# Designing a nanobody against an AMP-dependent synthetase and ligase

How can a binder grip a surface that water already solvates well? The target here, an AMP-dependent synthetase and ligase from Alphaproteobacteria, presented a site rich in acidic and basic side chains, with nonpolar groups scattered among its loops, helices and strands. Every polar group buried at such a site gives up water, and the binder has to repay that cost.

Target sequence: MIQIELYTNNQDEYAELFESVFNFKPIEEKPGWRQLRHPTYFDIMLFSPPPDKSGQSEFLLPKPGEGGKGIEVVICVKELANLRDAVIDRGFECSEIRHPPWGGVEFLFKLEEGYLFRVKQPPTFAE

Starting nanobody (VHH, 113 residues): QVQLQESGGGLVQPGGSLRLSCAASGTTLDRKKVGWYRQAPGKERELVASIRGRDITKYAESVEGRFTISRDNVKNTLYLQMNSLKPEDTAMYYCRDHYSDSWGQGTQVTVSS

Modelled complex:
């Protein structure tokens, strides 16, 4: 099981997104912490680090747009239709839908901190 | 470049009302996460209200039931209707676009007798 932890103060709106649009299930909820699970994708943890008063904290909440550089999380879905609109309708910015020449369909969305997600419906053998 | 300009602040007596406006340029406000913050002297800036997506709103506990956030996508303008104002609402009020982390210069609201 892969678990991905994101530092954020936006736990409630991110949890709602992953639950409602991507069918993650809540596993644990407490102040400053949410853990969600999808049976086939991964766990996502949403953590509010305490304010860094010393400049020495190992938990750094990125400024908007400064987080998640050099990484993207890919969610491979069976059916992409309507997912982009559902993400936009919850206040998240999305790319245009792409149709790569090798097949499939995809789009990107980004969380406020800069964490980048790719939603991909890959070409399948049966389809 | 995103630019935000607040207006509508002023002096008002307790129990009065004000409507703040935030005109946006360089972006559209439709379905974006945008909000109002305030800062009283000697205090940290705090969230007052935010709106995102299909009008999903969030309010600070101290203003819930008294303030209403809304936006007009034709005018590209964010609003804060402030009713039943209290001296504790006295602050500089700022508009913010959360994705670009852009702030307006603020508009002063003063509630006193």
């Amino acid at each position: 099981m892969i678990q991905i932890e994101l530092y954020t103060n936006n736990q409630d709106e991110y949890a709602e997104l992953f639950e409602s649009v991507f069918n993650f299930k809540p596993i644990e909820e407490k102040p400053g912490w949410r853990q969600l699970r999808h049976p086939t994708y991964f766990d996502i943890m949403l953590f509010s680090p305490p304010p860094d008063k010393s400049g020495q904290s190992e938990f750094l909440l990125p400024k908007p747009g400064e987080g998640g550089k050099g990484i993207e999380v890919v969610i491979c879905v069976k059916e992409l239709a309507n997912l982009r609109d559902a993400v936009i309708d919850r206040g998240f910015e999305c790319s245009e839908i792409r149709h790569p020449p090798w097949g499939g369909v995809e789009f990107l969305f980004k969380l406020e901190e800069g964490y980048l997600f790719r939603v991909k419906q890959p070409p399948t053998f049966a389809e | 470049q995103v630019q935000l300009q607040e207006s509508g602040g002023g002096l008002v007596q307790p129990g009065g009302s004000l409507r703040l406006s935030c005109a946006a340029s360089g972006t559209t406000l439709d379905r974006k996460k945008v909000g109002w913050y305030r800062q009283a002297p000697g205090k940290e800036r705090e969230l007052v209200a935010s709106i995102r997506g299909r009008d999903i709103t969030k309010y600070a506990e101290s203003v819930e039931g008294r303030f209403t956030i809304s936006r007009d996508n034709v005018k590209n303008t964010l609003y804060l209707q402030m009713n039943s104002l209290k001296p504790e609402d006295t602050a500089m009020y700022y508009c913010r676009d959360h994705y670009s982390d852009s702030w307006g210069q603020g508009t002063q609201v003063t509630v006193s007798s």

All structures and binding effects described here were predicted by computation, and none was measured. Residues are numbered sequentially along each chain, without an antibody scheme. Each variant was made from the best design so far, called the reference, and compared with it.

## 1. Arg52Leu/Arg96Phe/His98Lys/Tyr99Gln

In the binder's CDR2, Arg52 formed salt bridges with target Glu13 and Glu16 and a hydrogen bond to the Arg90 backbone. In CDR3, Arg96 and His98 engaged target Glu112, while Tyr99 lay against target Glu93, Leu111 and Glu112 and hydrogen-bonded to the Lys110 backbone.

The prediction was a large regression from the reference. No reliable binding arrangement emerged. Removing arginines from acidic partners plausibly contributed, although the edits could not be judged separately.

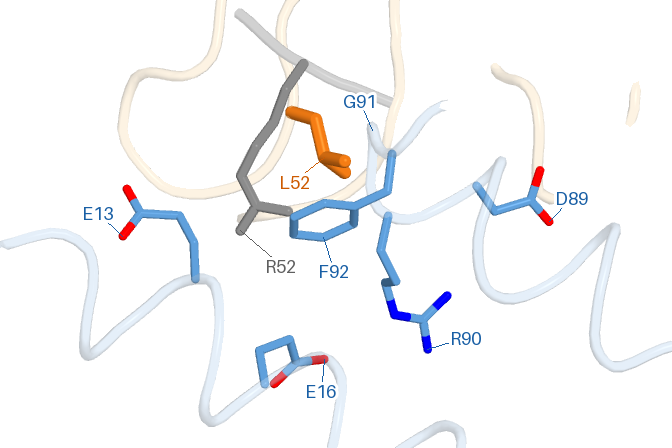
Binder edit Arg52Leu, with the old side chain in gray, the new one in orange, and target residues including Glu13, Glu16 and Arg90 in blue. Throughout, dashed lines are the polar contacts of just the one model drawn; the text follows the consensus of the predictions, so the two can differ.

## 2. Arg52Ala/Arg54Tyr/Tyr99Ile/Asp101Phe

Binder Arg52 and Tyr99 were replaced again, along with Arg54, which formed a salt bridge with target Asp89, and Asp101, which rested on target Pro64.

The binder with these edits was predicted to underperform the reference by a wide margin. It could not be placed with confidence, so the loss of CDR2's salt bridges was only one possible cause.

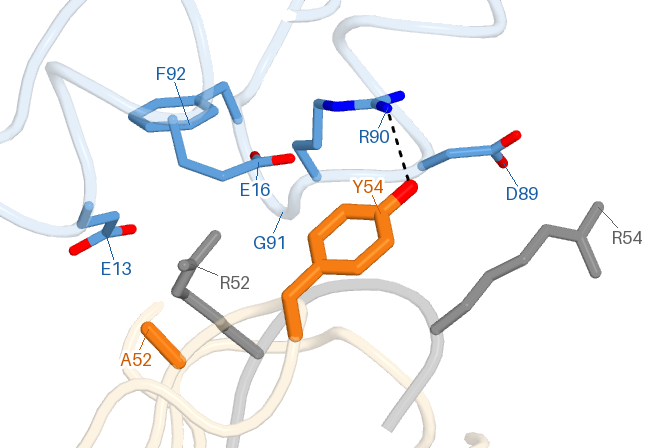
Binder edits Arg52Ala and Arg54Tyr, with target Glu13, Glu16 and Asp89.

## 3. Lys33Gln/Tyr99Ser

Lys33, in the binder's CDR1, paired with target Glu13 and Glu112 and hydrogen-bonded to Asn10. The accompanying edit removed the Tyr99 ring from beside target Glu93 and Leu111.

Once these edits were introduced, the modelled binder became much weaker. Its position on the target was uncertain. Glutamine lacks lysine's charge and serine lacks tyrosine's reach, and either loss could have mattered.

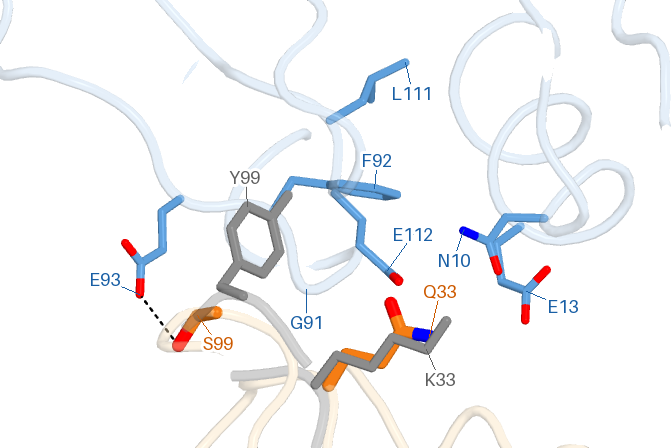
Binder edits Lys33Gln/Tyr99Ser, with target Asn10, Glu13, Glu93 and Glu112.

## 4. Tyr99Trp

This edit changed only binder Tyr99, which contacted target Glu93, Leu111 and Glu112 and hydrogen-bonded to the Lys110 backbone.

Predicted affinity for the variant fell sharply. No dependable model of the complex was obtained. Tryptophan is larger than tyrosine and has no hydroxyl, and the starting interface apparently could not accommodate the exchange.

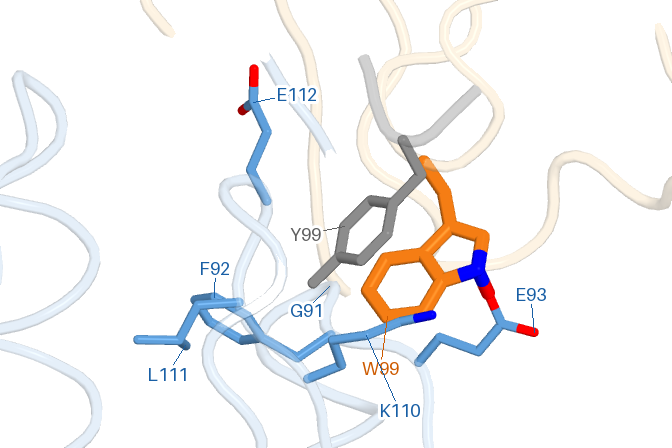
Binder edit Tyr99Trp, with target Glu93, Lys110, Leu111 and Glu112.

## 5. Lys33Asn/Gly53Pro/Arg54Leu/His98Tyr

Binder Lys33 bridged target Glu13 and Glu112, Arg54 paired with target Asp89, and His98 hydrogen-bonded to target Glu112. Binder Gly53 only grazed the target stretch from Ile88 to Gly91.

The computed result was an improvement on the reference, and all four edits were carried forward.

The binder shifted on the target. Asn33 made a backbone hydrogen bond with target Glu93, and Pro53 settled against target Gly91, Phe92 and Glu93. Leu54 lay on target Asp89, and Tyr98 on target Glu112. The framework joined in, with Tyr37 meeting target Pro64 and Glu44 pairing with target Lys63. Binder Arg52 gained a hydrogen bond to the target Gly91 backbone but lost its salt bridge to Glu16, and binder Arg31 lost its bridge to target Asp89.

Closer packing and new backbone hydrogen bonds may have outweighed the lost charge pairs, but no single edit could be credited.

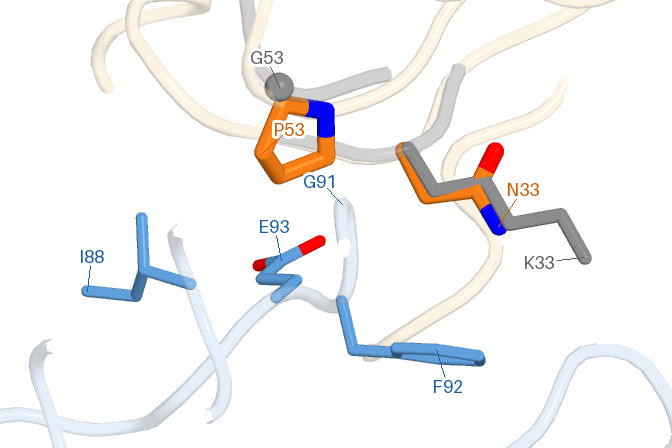
Binder edits Gly53Pro and Lys33Asn, with target Ile88, Gly91, Phe92 and Glu93 and the old binder laid onto the new pose.

## 6. Pro53Asn

Binder Pro53 sat against the target loop formed by Gly91, Phe92 and Glu93.

The binder with Pro53Asn was predicted to fall far short of the reference. It adopted no trustworthy pose. Proline restrains the backbone and offers a compact nonpolar ring, so a flexible, polar asparagine probably disturbed the shape or packing of CDR2.

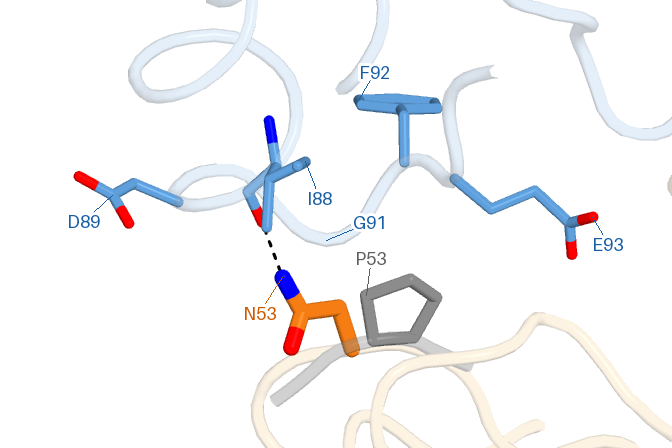
Binder edit Pro53Asn, with target Gly91, Phe92 and Glu93.

## 7. Arg96Tyr

In the shifted pose, binder Arg96 leaned on target Pro64 and no longer had a salt bridge.

Once Arg96Tyr was introduced, the nanobody became a tighter binder in the prediction, and this variant became the reference. Tyr96 kept the Pro64 contact and added a hydrogen bond to the target Gly65 backbone, although binder Lys58 lost one to target Asn10. Aromatic rings pack well against proline, and tyrosine likely suited this loop better than an unpaired charge.

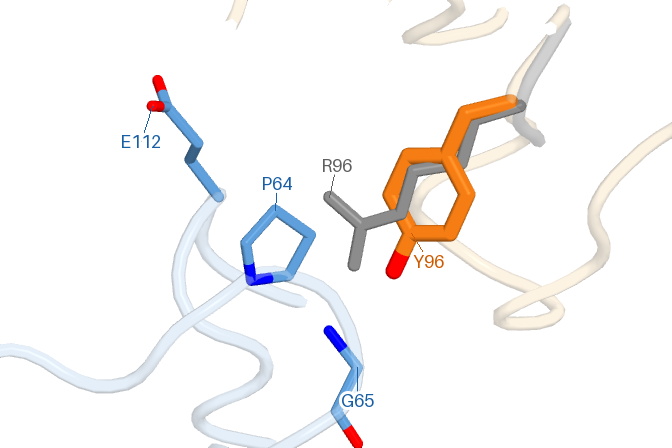
Binder edit Arg96Tyr, with target Pro64, Gly65 and Glu112.

## 8. Asn33Pro/Ile56Gly/Tyr96Lys/Tyr99Ser

Binder Asn33 made a backbone hydrogen bond with target Glu93, Ile56 brushed target Gly91, and Tyr96 engaged target Pro64 and Gly65. Tyr99 now lay against target Glu93 and Lys110, with a backbone hydrogen bond to the latter.

Predicted affinity for this variant dropped steeply. The complex was too uncertain to show new contacts. The loss of both aromatic rings was a plausible cause, as was placing proline, which has no backbone NH, at position 33.

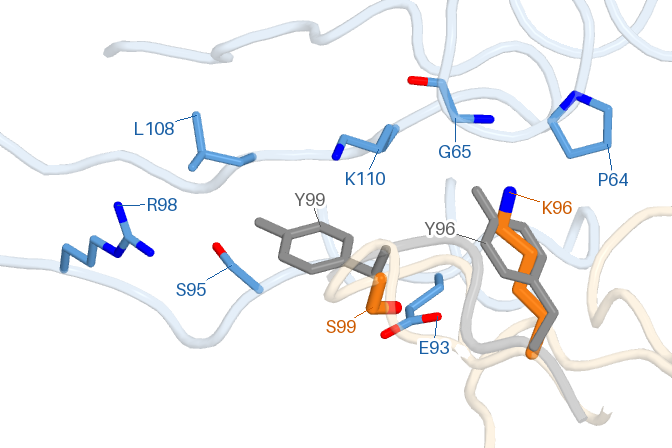
Binder edits Tyr99Ser and Tyr96Lys, with target Pro64, Gly65, Glu93 and Lys110 and the variant laid onto the earlier design's pose.

## 9. Tyr98His/Tyr99Val

These neighbouring CDR3 tyrosines covered target Glu112 (Tyr98) and target Glu93 and Lys110 (Tyr99).

The predicted outcome was a severe regression from the reference. No convincing pose was found. Both replacements were smaller and may have left CDR3 underpacked, but their effects could not be separated.

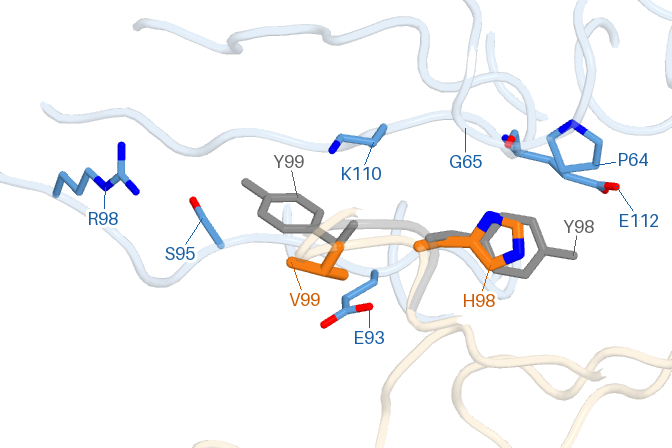
Binder edits Tyr98His/Tyr99Val, with target Glu93, Lys110 and Glu112.

## 10. Leu54Phe/Tyr98Phe/Tyr99Met/Asp101Val

The same tyrosines changed together with binder Leu54, which touched target Asp89, and Asp101, which touched target Gly65 and paired with Lys69.

The binder with these edits was computed to underperform the reference. Phe54 extended to target Ile88, Phe98 stayed on target Glu112, and Met99 added target Cys94 to its predecessor's contacts. Binder Lys58 also regained its bond to target Asn10. However, Val101 could not pair with Lys69, and the unedited Tyr96 lost its hold on target Pro64 and Gly65. Loosening at that loop may have cancelled the gains elsewhere.

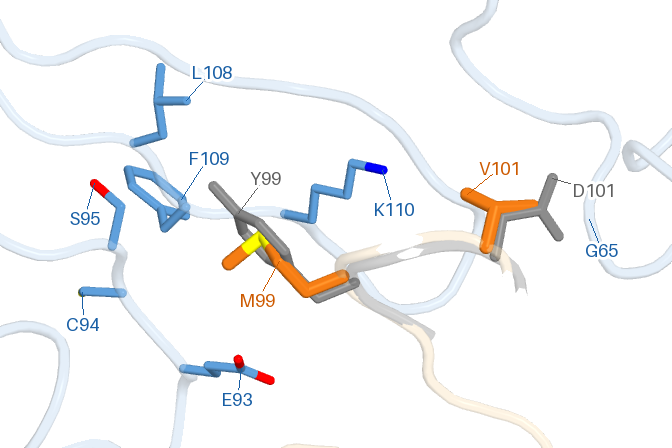
Binder edits Tyr99Met and Asp101Val, with target Gly65, Glu93, Cys94 and Lys110.

## 11. Lys32Arg/Tyr96Leu

Binder Lys32 lay along target Glu93 in a salt bridge, while Tyr96 engaged target Pro64 and the Gly65 backbone.

With these edits in place, the binder was predicted to be far weaker. Its placement was unresolved. Leucine could not supply tyrosine's ring or hydroxyl, and arginine, though still positive, might have fitted poorly beside Glu93. Either could have been responsible.

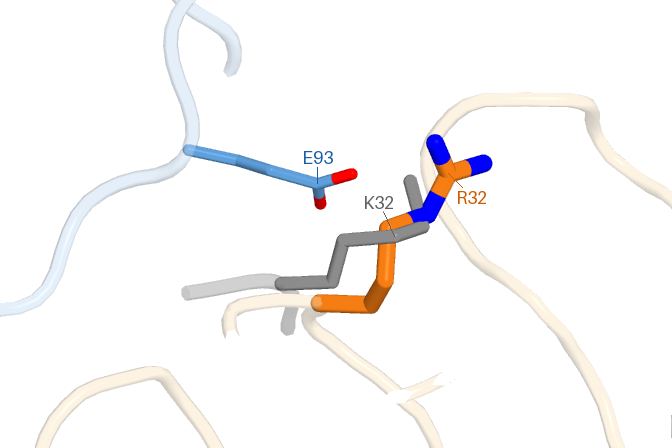
Binder edit Lys32Arg, with target Glu93.

## 12. Tyr98Asp

The ring of binder Tyr98 rested against target Glu112.

Predicted affinity for the Tyr98Asp variant went down greatly. There was no reliable structure to inspect, but the edit removed a broad packing surface and probably brought a carboxylate near Glu112, where like charges would repel.

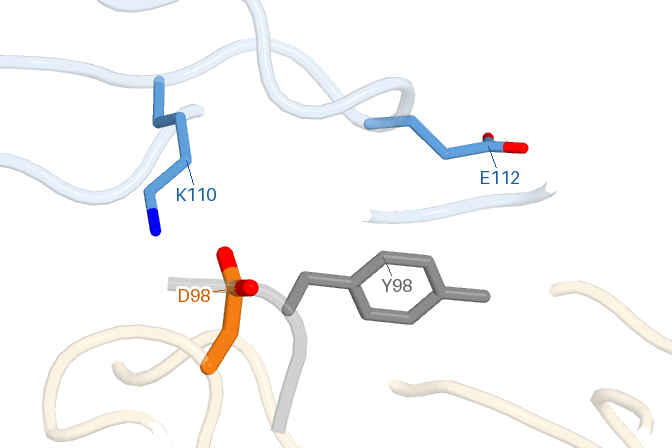
Binder edit Tyr98Asp, with target Lys110 and Glu112.

## 13. Asp101Asn

Binder Asp101 contacted target Gly65 and formed a salt bridge with target Lys69.

The prediction showed essentially no change from the reference, and Asp101 was retained. Asn101 still touched Gly65 but lost the salt bridge, and binder Arg31 came near the like-charged target Arg84. The Lys69 pairing therefore seemed to contribute little, as is common for salt bridges that compete with water.

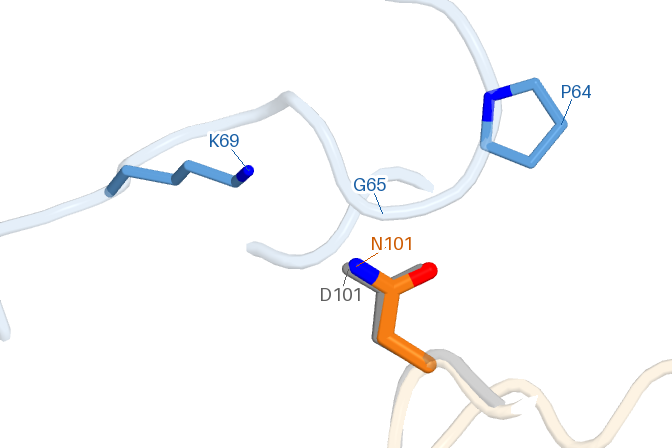
Binder edit Asp101Asn, with target Pro64, Gly65 and Lys69.

## 14. Leu54Ile/Tyr99Trp

Binder Leu54 rested on target Asp89. Tyr99 contacted target Glu93 and Lys110 and made a backbone hydrogen bond with Lys110.

The binder with Leu54Ile/Tyr99Trp was predicted to outbind the reference, and both edits were carried forward. Ile54 stayed on Asp89. Trp99 preserved the tyrosine's contacts and spread onto target Cys94, Ser95, Leu108 and Phe109, while binder Arg31 approached target Arg84.

The wider reach of the indole was a likely explanation, although a contribution from Ile54 could not be excluded. Tyr99Trp had sharply lowered predicted affinity in the starting design, which suggested that its value depended on the pose and the surrounding residues.

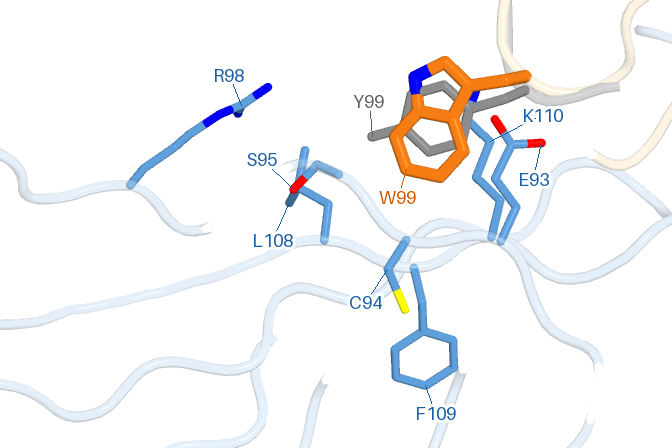
Binder edit Tyr99Trp, with target Glu93, Cys94, Ser95, Leu108, Phe109 and Lys110.

## 15. Val34Met

Val34, in the binder's CDR1, had no persistent contact with the target.

Once Val34Met was introduced, the modelled binder became neither appreciably tighter nor weaker, and valine was kept. Methionine made no lasting contact either, which probably explained the indifference.

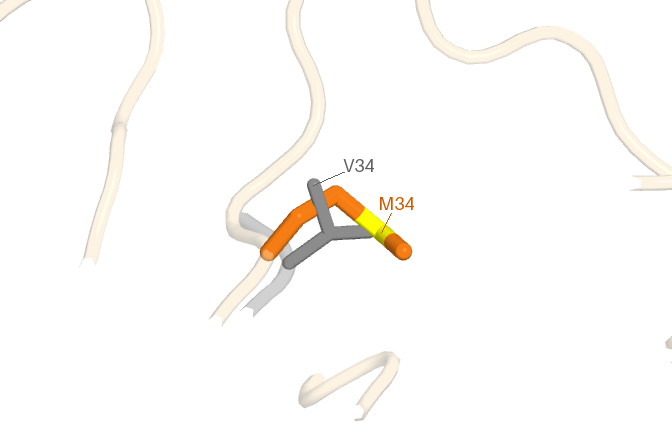
Binder edit Val34Met, with no target residue close enough to be drawn.

## 16. Pro53Gly

This edit restored the starting glycine where binder Pro53 lay against target Gly91, Phe92 and Glu93.

Predicted affinity for the variant went down, so proline stayed. Gly53 only skimmed Gly91, and binder Ile54 left target Asp89. Binder Arg52 gained contacts with target Arg90 and Phe92, Lys58 bonded to target Asn10, and Arg31 moved away from target Arg84, but these changes did not compensate. Together with Pro53Asn, the result suggested that proline's packing and rigidity both helped.

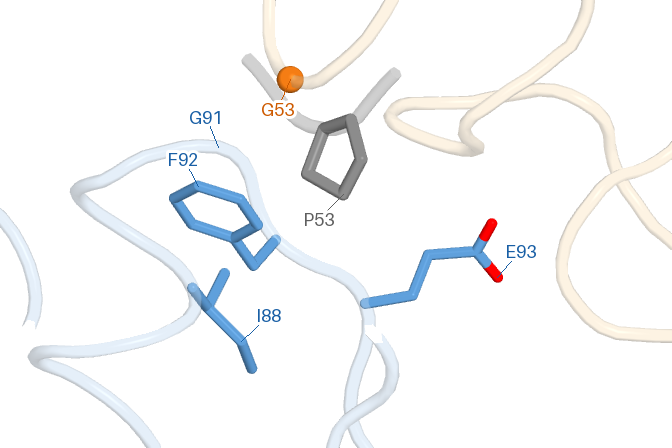
Binder edit Pro53Gly, with target Ile88, Gly91, Phe92 and Glu93.

## What this target wants from a binder

The best design was variant 14, which carried Lys33Asn/Gly53Pro/Arg54Ile/Arg96Tyr/His98Tyr/Tyr99Trp. It was predicted to bind far better than the start, and its interface was modelled with confidence.

Final sequence: QVQLQESGGGLVQPGGSLRLSCAASGTTLDRKNVGWYRQAPGKERELVASIRPIDITKYAESVEGRFTISRDNVKNTLYLQMNSLKPEDTAMYYCYDYWSDSWGQGTQVTVSS

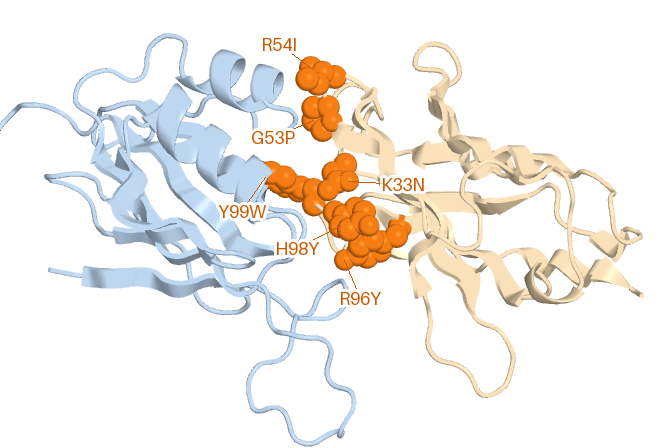
The whole final complex, with the target in pale blue, the binder in pale orange, and side chains that differ from the start as orange spheres.

Despite the site's many charges, the predictions favored close packing and hydrogen bonds involving backbone. In the binder's CDR3, they favored tyrosine at 96 against target Pro64 and Gly65, tyrosine at 98 over target Glu112, and, in the shifted pose, tryptophan at 99 spanning target Glu93 to Ser95 and Leu108 to Lys110. In CDR2, they favored proline at 53 against target Gly91 to Glu93. Binder Asn33 and the aliphatic Ile54 belonged to this arrangement, although neither was tested alone.

Salt bridges remained from binder Lys32, Glu44, Arg52 and Lys58 to target Glu93, Lys63, Glu13 and Glu112, respectively, with their individual worth untested. The charge at binder position 101 appeared dispensable, and position 34 tolerated methionine. Like charges also remained close, with binder Arg31 near target Arg84 and binder Asp97 near target Glu93.

The predictions disfavored glycine or asparagine in place of binder Pro53, a carboxylate at 98, and every combination that removed the aromatic ring from 96 or 99. They also argued against assuming that a side chain suited to one pose would suit another.